The binder covers a β-sheet face of a cellulose binding domain-containing protein from Actinoplanes. This surface presents exposed tryptophans, a stretch of small residues such as glycine, alanine and valine, and a polar patch bearing arginines.

Target sequence: MAEKTSASRPAAPKDNFSVTVGLAASWEEGYVGAVRVRNTGRAAASWTVTVSHSGQDNLRLLGTWNARGSQRGDTLTFTGGTLAPGASVTFGYQVSKAGRGNARPSGCSVVGGRCVVS

The starting design is a 74-residue minibinder that meets this face mainly with its own strands: GRLIENNNGVYVYEFYIEDYDGNRYEVTLIMIEQKDDDGNPKYRFAVLIVDEDGDMYFYEIDEDDYEEILKLIQ

The two are predicted to dock like this:
Amino acid sequence: MAEKTSASRPAAPKDNFSVTVGLAASWEEGYVGAVRVRNTGRAAASWTVTVSHSGQDNLRLLGTWNARGSQRGDTLTFTGGTLAPGASVTFGYQVSKAGRGNARPSGCSVVGGRCVVS
Amino acid sequence: GRLIENNNGVYVYEFYIEDYDGNRYEVTLIMIEQKDDDGNPKYRFAVLIVDEDGDMYFYEIDEDDYEEILKLIQ
Repeated sequence: MAEKTSASRPAAPKDNFSVTVGLAASWEEGYVGAVRVRNTGRAAASWTVTVSHSGQDNLRLLGTWNARGSQRGDTLTFTGGTLAPGASVTFGYQVSKAGRGNARPSGCSVVGGRCVVS
Repeated sequence: GRLIENNNGVYVYEFYIEDYDGNRYEVTLIMIEQKDDDGNPKYRFAVLIVDEDGDMYFYEIDEDDYEEILKLIQ
């Protein structure tokens, strides 16, 4: 027999990505970040990760691998293709900066998921 | 390994290794092209390792180590 249908609204989509942003190498005028993206959901999906910075002068995204990257101010946005459920990808990027201050990630987010800077 | 060349001076080879206990690691061999104060090319080299738990470990290496690893994966 068909299951009972409730009048309640469907729950919002659950988080389907788990992302960790790491500082892979750092030097006086920039850094390399490495990012692990895992699809923790039940459906294949593409992903979008943002990495933010605070107190940065003239931050510049120089290059990426395994992702496409773009920049607006001190925020970097990375996109990638479809990940099957349970699948992961590692991508990376290089950033330069000028002037004083730290050029390191201060935060991150992922659409439909949780992102941490470690 | 597979060469992945990015648009802005980062060159990577990706491959997998297995230790004698059977643990698998995702390895990325990295060359980073930079400019020194005079505008001449300057290179940095590194290895990124991702274990089965997804934890990432990064090690900067010298050019000799980079070349040796590159020979082994070709």

Each design adds mutations to the parent, the best design so far. Every structure described here, and every gain, loss or tie, is estimated by computation rather than measured.

## Design 1: Glu26Met

Glu26Met replaces a glutamate on binder strand 3 that forms a salt bridge with target Arg36. The design ranks far lower than the parent. Methionine rests against target Thr90, a contact that apparently cannot make up for the lost charge pair.

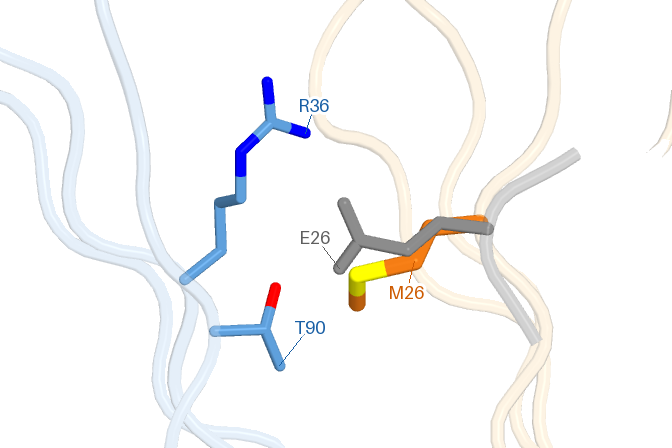
Glu26Met near target Arg36 and Thr90, with the old side chain gray, the new one orange and target residues blue. Throughout, dashed lines are the polar contacts of just the one model drawn; the text counts only contacts that most of the models share.

## Design 2: Arg44Lys

On binder strand 4, Arg44Lys alters a residue lying against target Trp27. The prediction is essentially unchanged, and the parent stays. Lysine also touches Trp27, suggesting that either long, positive side chain suits the ring.

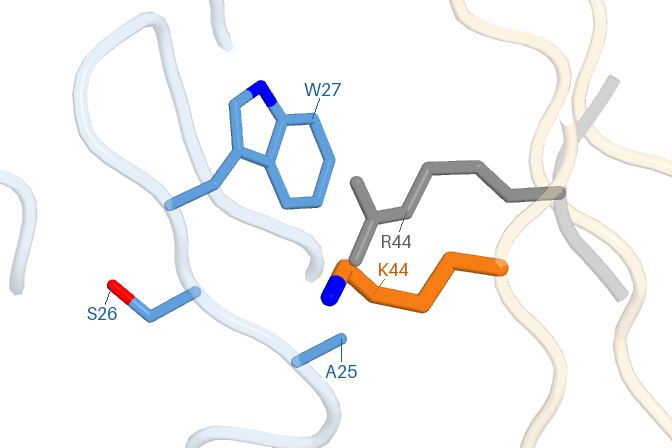
Arg44Lys beside target Ala25, Ser26 and Trp27.

## Design 3: Glu14Asn and Glu26Tyr

Glu14Asn changes a strand 2 residue hydrogen-bonded to target Asn66, while Glu26Tyr replaces the partner of target Arg36. The pair comes out far behind. The binder cannot be placed reliably, so its new contacts are unknown. Losing the salt bridge is a plausible cause, though Glu14Asn may contribute.

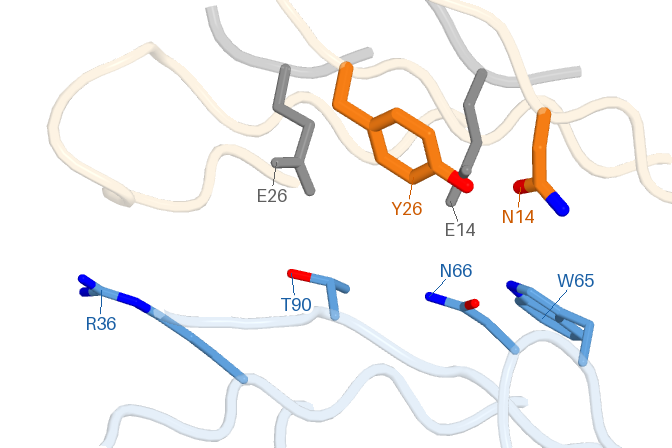
Glu26Tyr and Glu14Asn with target Arg36, Trp65, Asn66 and Thr90.

## Design 4: Ala46Leu

Ala46Leu enlarges a strand 4 residue that has no consistent contact with the target. This design ranks far higher and becomes the parent. Leucine reaches target Ala25 and Val32, probably filling a hydrophobic gap. Binder Phe58 also trades target Ala25 for Gly22, Leu23 and Ala34, while binder Leu48 leaves Ala34.

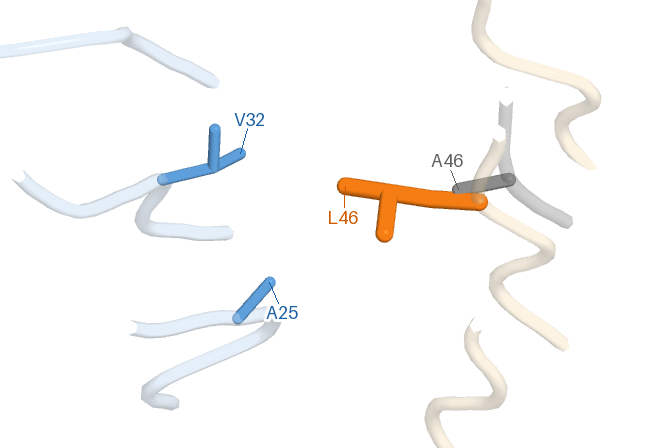
Ala46Leu with target Ala25 and Val32.

## Design 5: Glu26His

Glu26His puts histidine in place of the glutamate paired with target Arg36. It falls far behind in the prediction. Histidine finds no lasting contact, and binder Val50 loses Arg36 too. A mostly neutral ring presumably cannot hold the arginine as a carboxylate does.

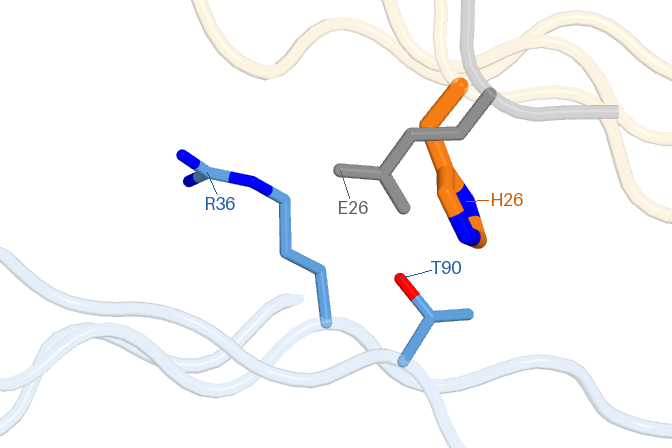
Glu26His near target Arg36 and Thr90.

## Design 6: Glu26Ala and Met56Phe

Glu26Ala truncates the partner of target Arg36, and Met56Phe changes a strand 5 residue touching target Thr20, Ala34, Val35 and Arg36. The result ranks far lower. Alanine makes no stable contact, phenylalanine keeps all but Thr20, and binder Val50 again leaves Arg36. The missing salt bridge could explain the drop, leaving phenylalanine's effect unresolved.

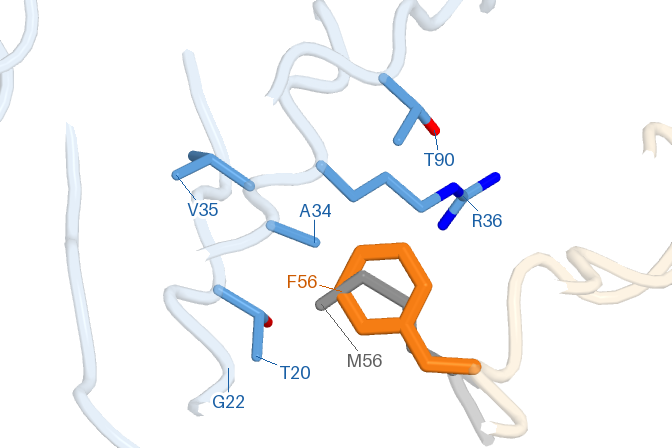
Met56Phe among target Thr20, Gly22, Ala34, Val35, Arg36 and Thr90.

## Design 7: Ile30Trp and Met56Leu

Ile30Trp enlarges a strand 3 residue against target Trp65, and Met56Leu replaces the methionine spanning target Thr20 and Ala34 through Arg36. Together they come out far behind. Tryptophan adds target Ala24, Val32 and Ala34, but leucine gives up Val35 and Arg36. Binder Val10, Glu14 and Leu46 lose target Gln94, Asn66 and Val32, respectively. Crowding by the ring, leucine's shorter reach, or both may be responsible.

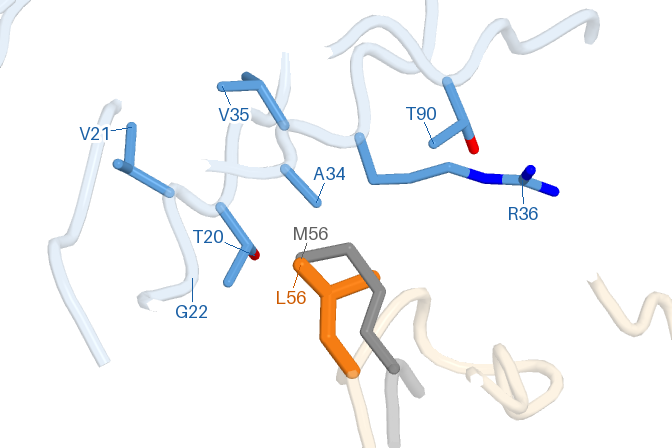
Met56Leu with target residues including Thr20, Ala34, Val35 and Arg36.

## Design 8: Asp37Asn

Asp37Asn neutralizes a binder loop residue with no regular target contact. It ranks level with the parent and is not kept. Asparagine also stays off the target, and a new salt bridge between binder Arg44 and target Glu29 brings no evident benefit.

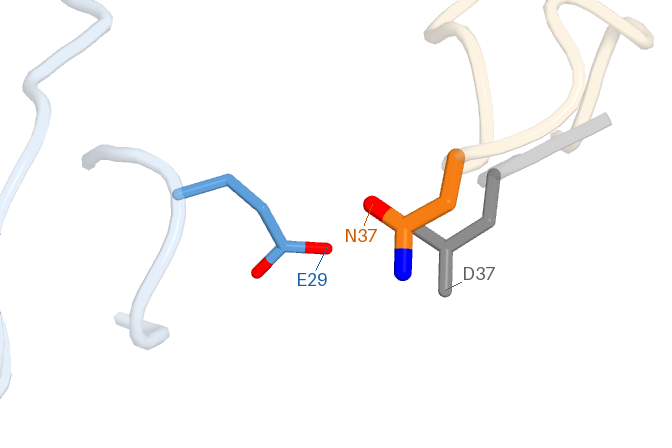
Asp37Asn with target Glu29.

## Design 9: Leu46Phe

Leu46Phe places an aromatic ring where leucine meets target Ala25 and Val32. The prediction puts it far behind. Phenylalanine keeps both contacts and adds target Ala24 and Trp27, while binder Phe58 exchanges target Gly22 for Val32 and Gly33. The added contacts do not explain the loss, but the ring may be too bulky for the sheets to settle together.

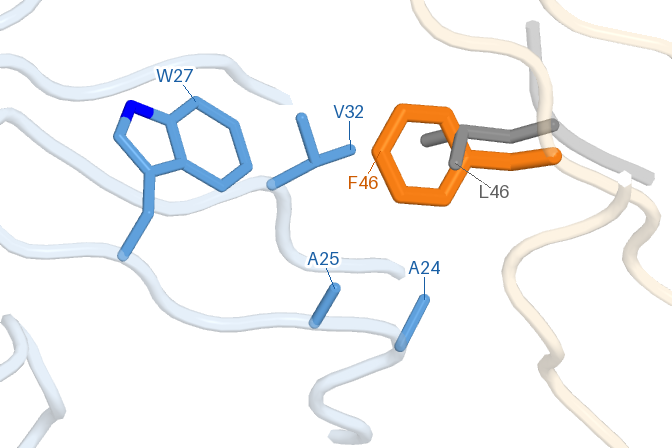
Leu46Phe with target Ala24, Ala25, Trp27 and Val32.

## Design 10: Glu5Gln

Glu5Gln removes the charge from a strand 1 residue lacking any persistent target contact. The ranking hardly moves, so the parent stands. Glutamine does not engage the target either, suggesting that this charge matters little.

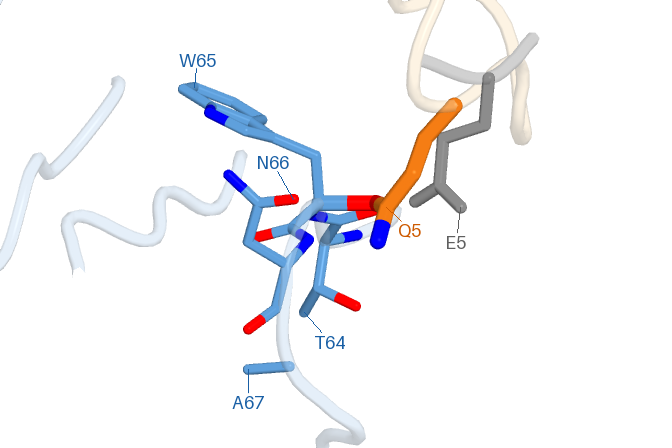
Glu5Gln near target Thr64, Trp65, Asn66 and Ala67.

## Design 11: Val10Leu and Gly54Asp

Val10Leu lengthens a strand 2 residue touching target Trp65 and Gln94, and Gly54Asp adds a side chain where strand 5 only grazes target Arg36. The design comes out ahead, and both mutations carry forward. Leucine retains Trp65 alone, aspartate forms salt bridges with target Arg36 and Arg38, and binder Glu26 gains a hydrogen bond to target Thr90. Charge pairing is a likely contributor, but neither mutation is tested alone.

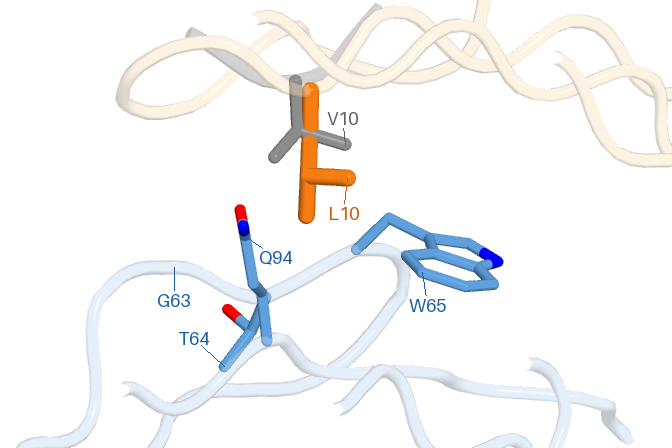
Val10Leu with target Gly63, Thr64, Trp65 and Gln94.

## Design 12: Arg44Lys

Arg44Lys is now made in the new parent, where the arginine still lies on target Trp27. The two rank about equally, and arginine stays. Lysine preserves the contact, again appearing interchangeable.

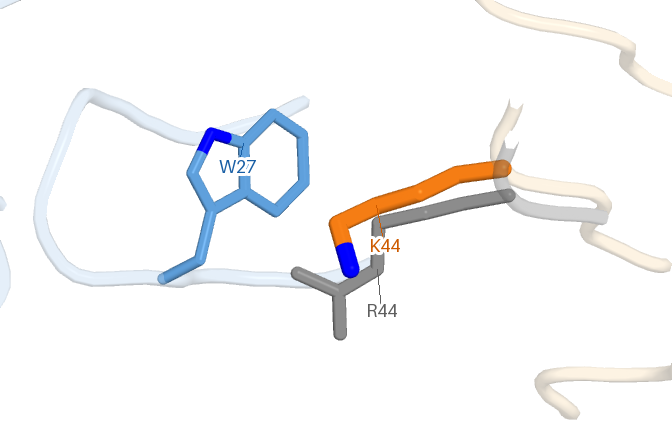
Arg44Lys beside target Trp27.

## Design 13: Asn7Ser and Asn8Met

Asn7Ser changes a strand 1 residue without a settled contact. Asn8Met changes a loop residue that touches target Leu62 and hydrogen-bonds to its backbone. The design ties with the parent and is set aside. Serine stays clear of the target, while methionine touches Leu62 without the hydrogen bond, which may be dispensable or offset by nonpolar contact.

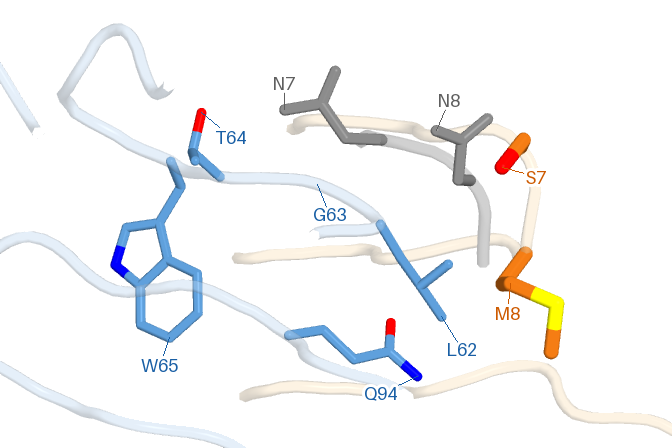
Asn8Met and Asn7Ser near target Leu62, Gly63, Thr64, Trp65 and Gln94.

## Design 14: Val12Trp and Asp54Ser

Val12Trp enlarges a strand 2 residue on target Trp65, and Asp54Ser removes the carboxylate bridging target Arg36 and Arg38. This combination ranks lower. Tryptophan still meets only Trp65. Serine hydrogen-bonds to Arg36, but the aspartate's salt bridges disappear, as does the bond from binder Glu26 to target Thr90. The lost charge probably matters, although tryptophan's bulk could too.

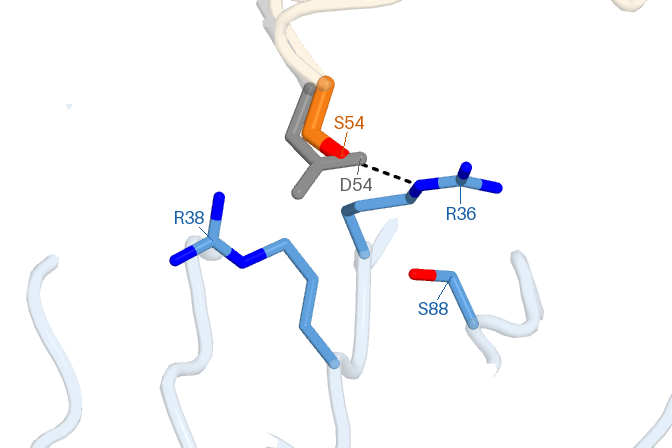
Asp54Ser with target Arg36, Arg38 and Ser88.

## Design 15: Glu5Tyr

Glu5Tyr replaces a strand 1 glutamate that only brushes target Trp65. It ranks higher and becomes the parent. Tyrosine lies across target Gly63, Thr64, Trp65 and Gln94, hydrogen-bonding to the last. The backbones of binder Asn7 and Asn8 also bond to Gln94, and Asn7 takes over the bond to target Leu62, while binder Ile30 and Ile32 lose target Trp65 and Val32, respectively. Since glutamine here makes no difference, the gain likely comes from the ring and its hydroxyl rather than from removing charge.

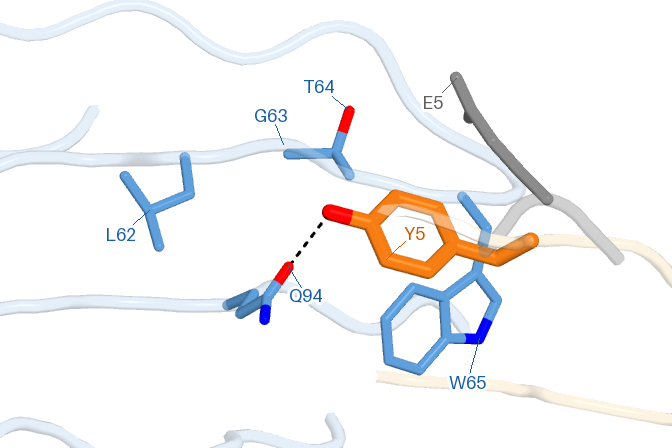
Glu5Tyr, with the old binder overlaid on the new pose, near target Leu62, Gly63, Thr64, Trp65 and Gln94.

## Design 16: Ile4Tyr and Met56Ala

Ile4Tyr alters a strand 1 contact with target Trp65, and Met56Ala trims the side chain covering target Thr20, Ala34 and Arg36. The design comes out far behind. Neither new residue holds a contact, and the binder shifts. Its Tyr5 loses target Gly63, Thr64 and the Gln94 hydrogen bond, although its Thr28 and Ile30 now reach Trp65. Either mutation may remove a hydrophobic support that sets the pose.

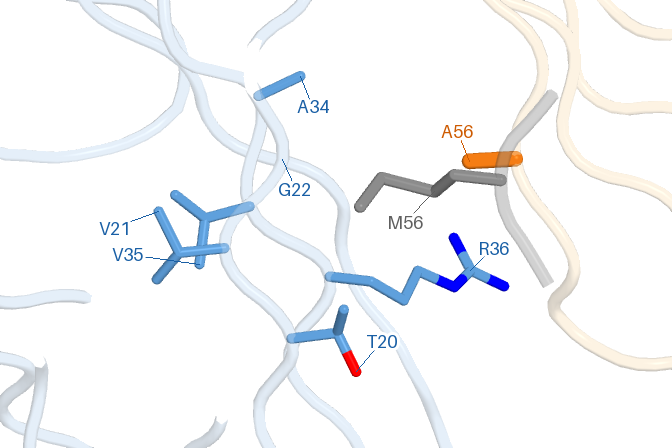
Met56Ala with target Thr20, Val21, Gly22, Ala34, Val35 and Arg36.

## The final design

Design 15 is the overall best and ranks far higher than the start, with a confidently predicted interface. It carries Glu5Tyr, Val10Leu, Ala46Leu and Gly54Asp.

Final sequence: GRLIYNNNGLYVYEFYIEDYDGNRYEVTLIMIEQKDDDGNPKYRFLVLIVDEDDDMYFYEIDEDDYEEILKLIQ

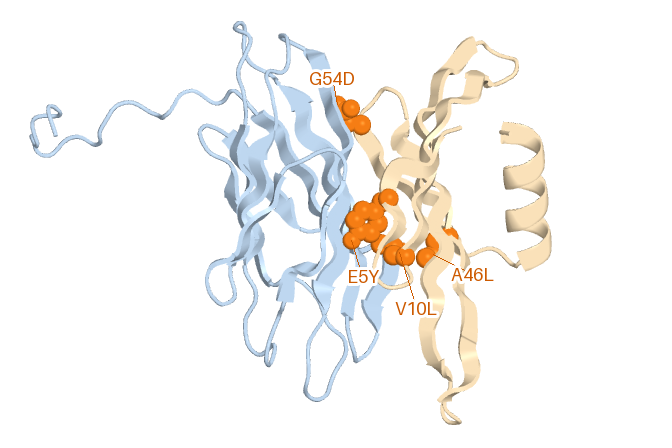
The final complex, with the target pale blue, the binder pale orange and side chains that differ from the start as orange spheres.

The predictions favor acidic residues at binder positions 26 and 54, facing target Arg36 and Arg38. The evidence is strongest for Glu26, since every design lacking it ranks far lower. Around target Trp65, they favor tyrosine at binder position 5, alongside aliphatic side chains at 4, 10 and 12.

Over the target's small residues, the best design uses binder Leu46, Met56 and Phe58. Leucine at 46 ranks far above both alanine and phenylalanine, although it keeps no consistent contact in the final model. Met56 seems worth retaining, but it is only ever replaced alongside another mutation. Conservative changes at binder positions 37 and 44 matter little. The predictions argue against removing the carboxylates that face the arginines, and against aromatic bulk at binder position 46, and possibly 30, even when it adds contacts.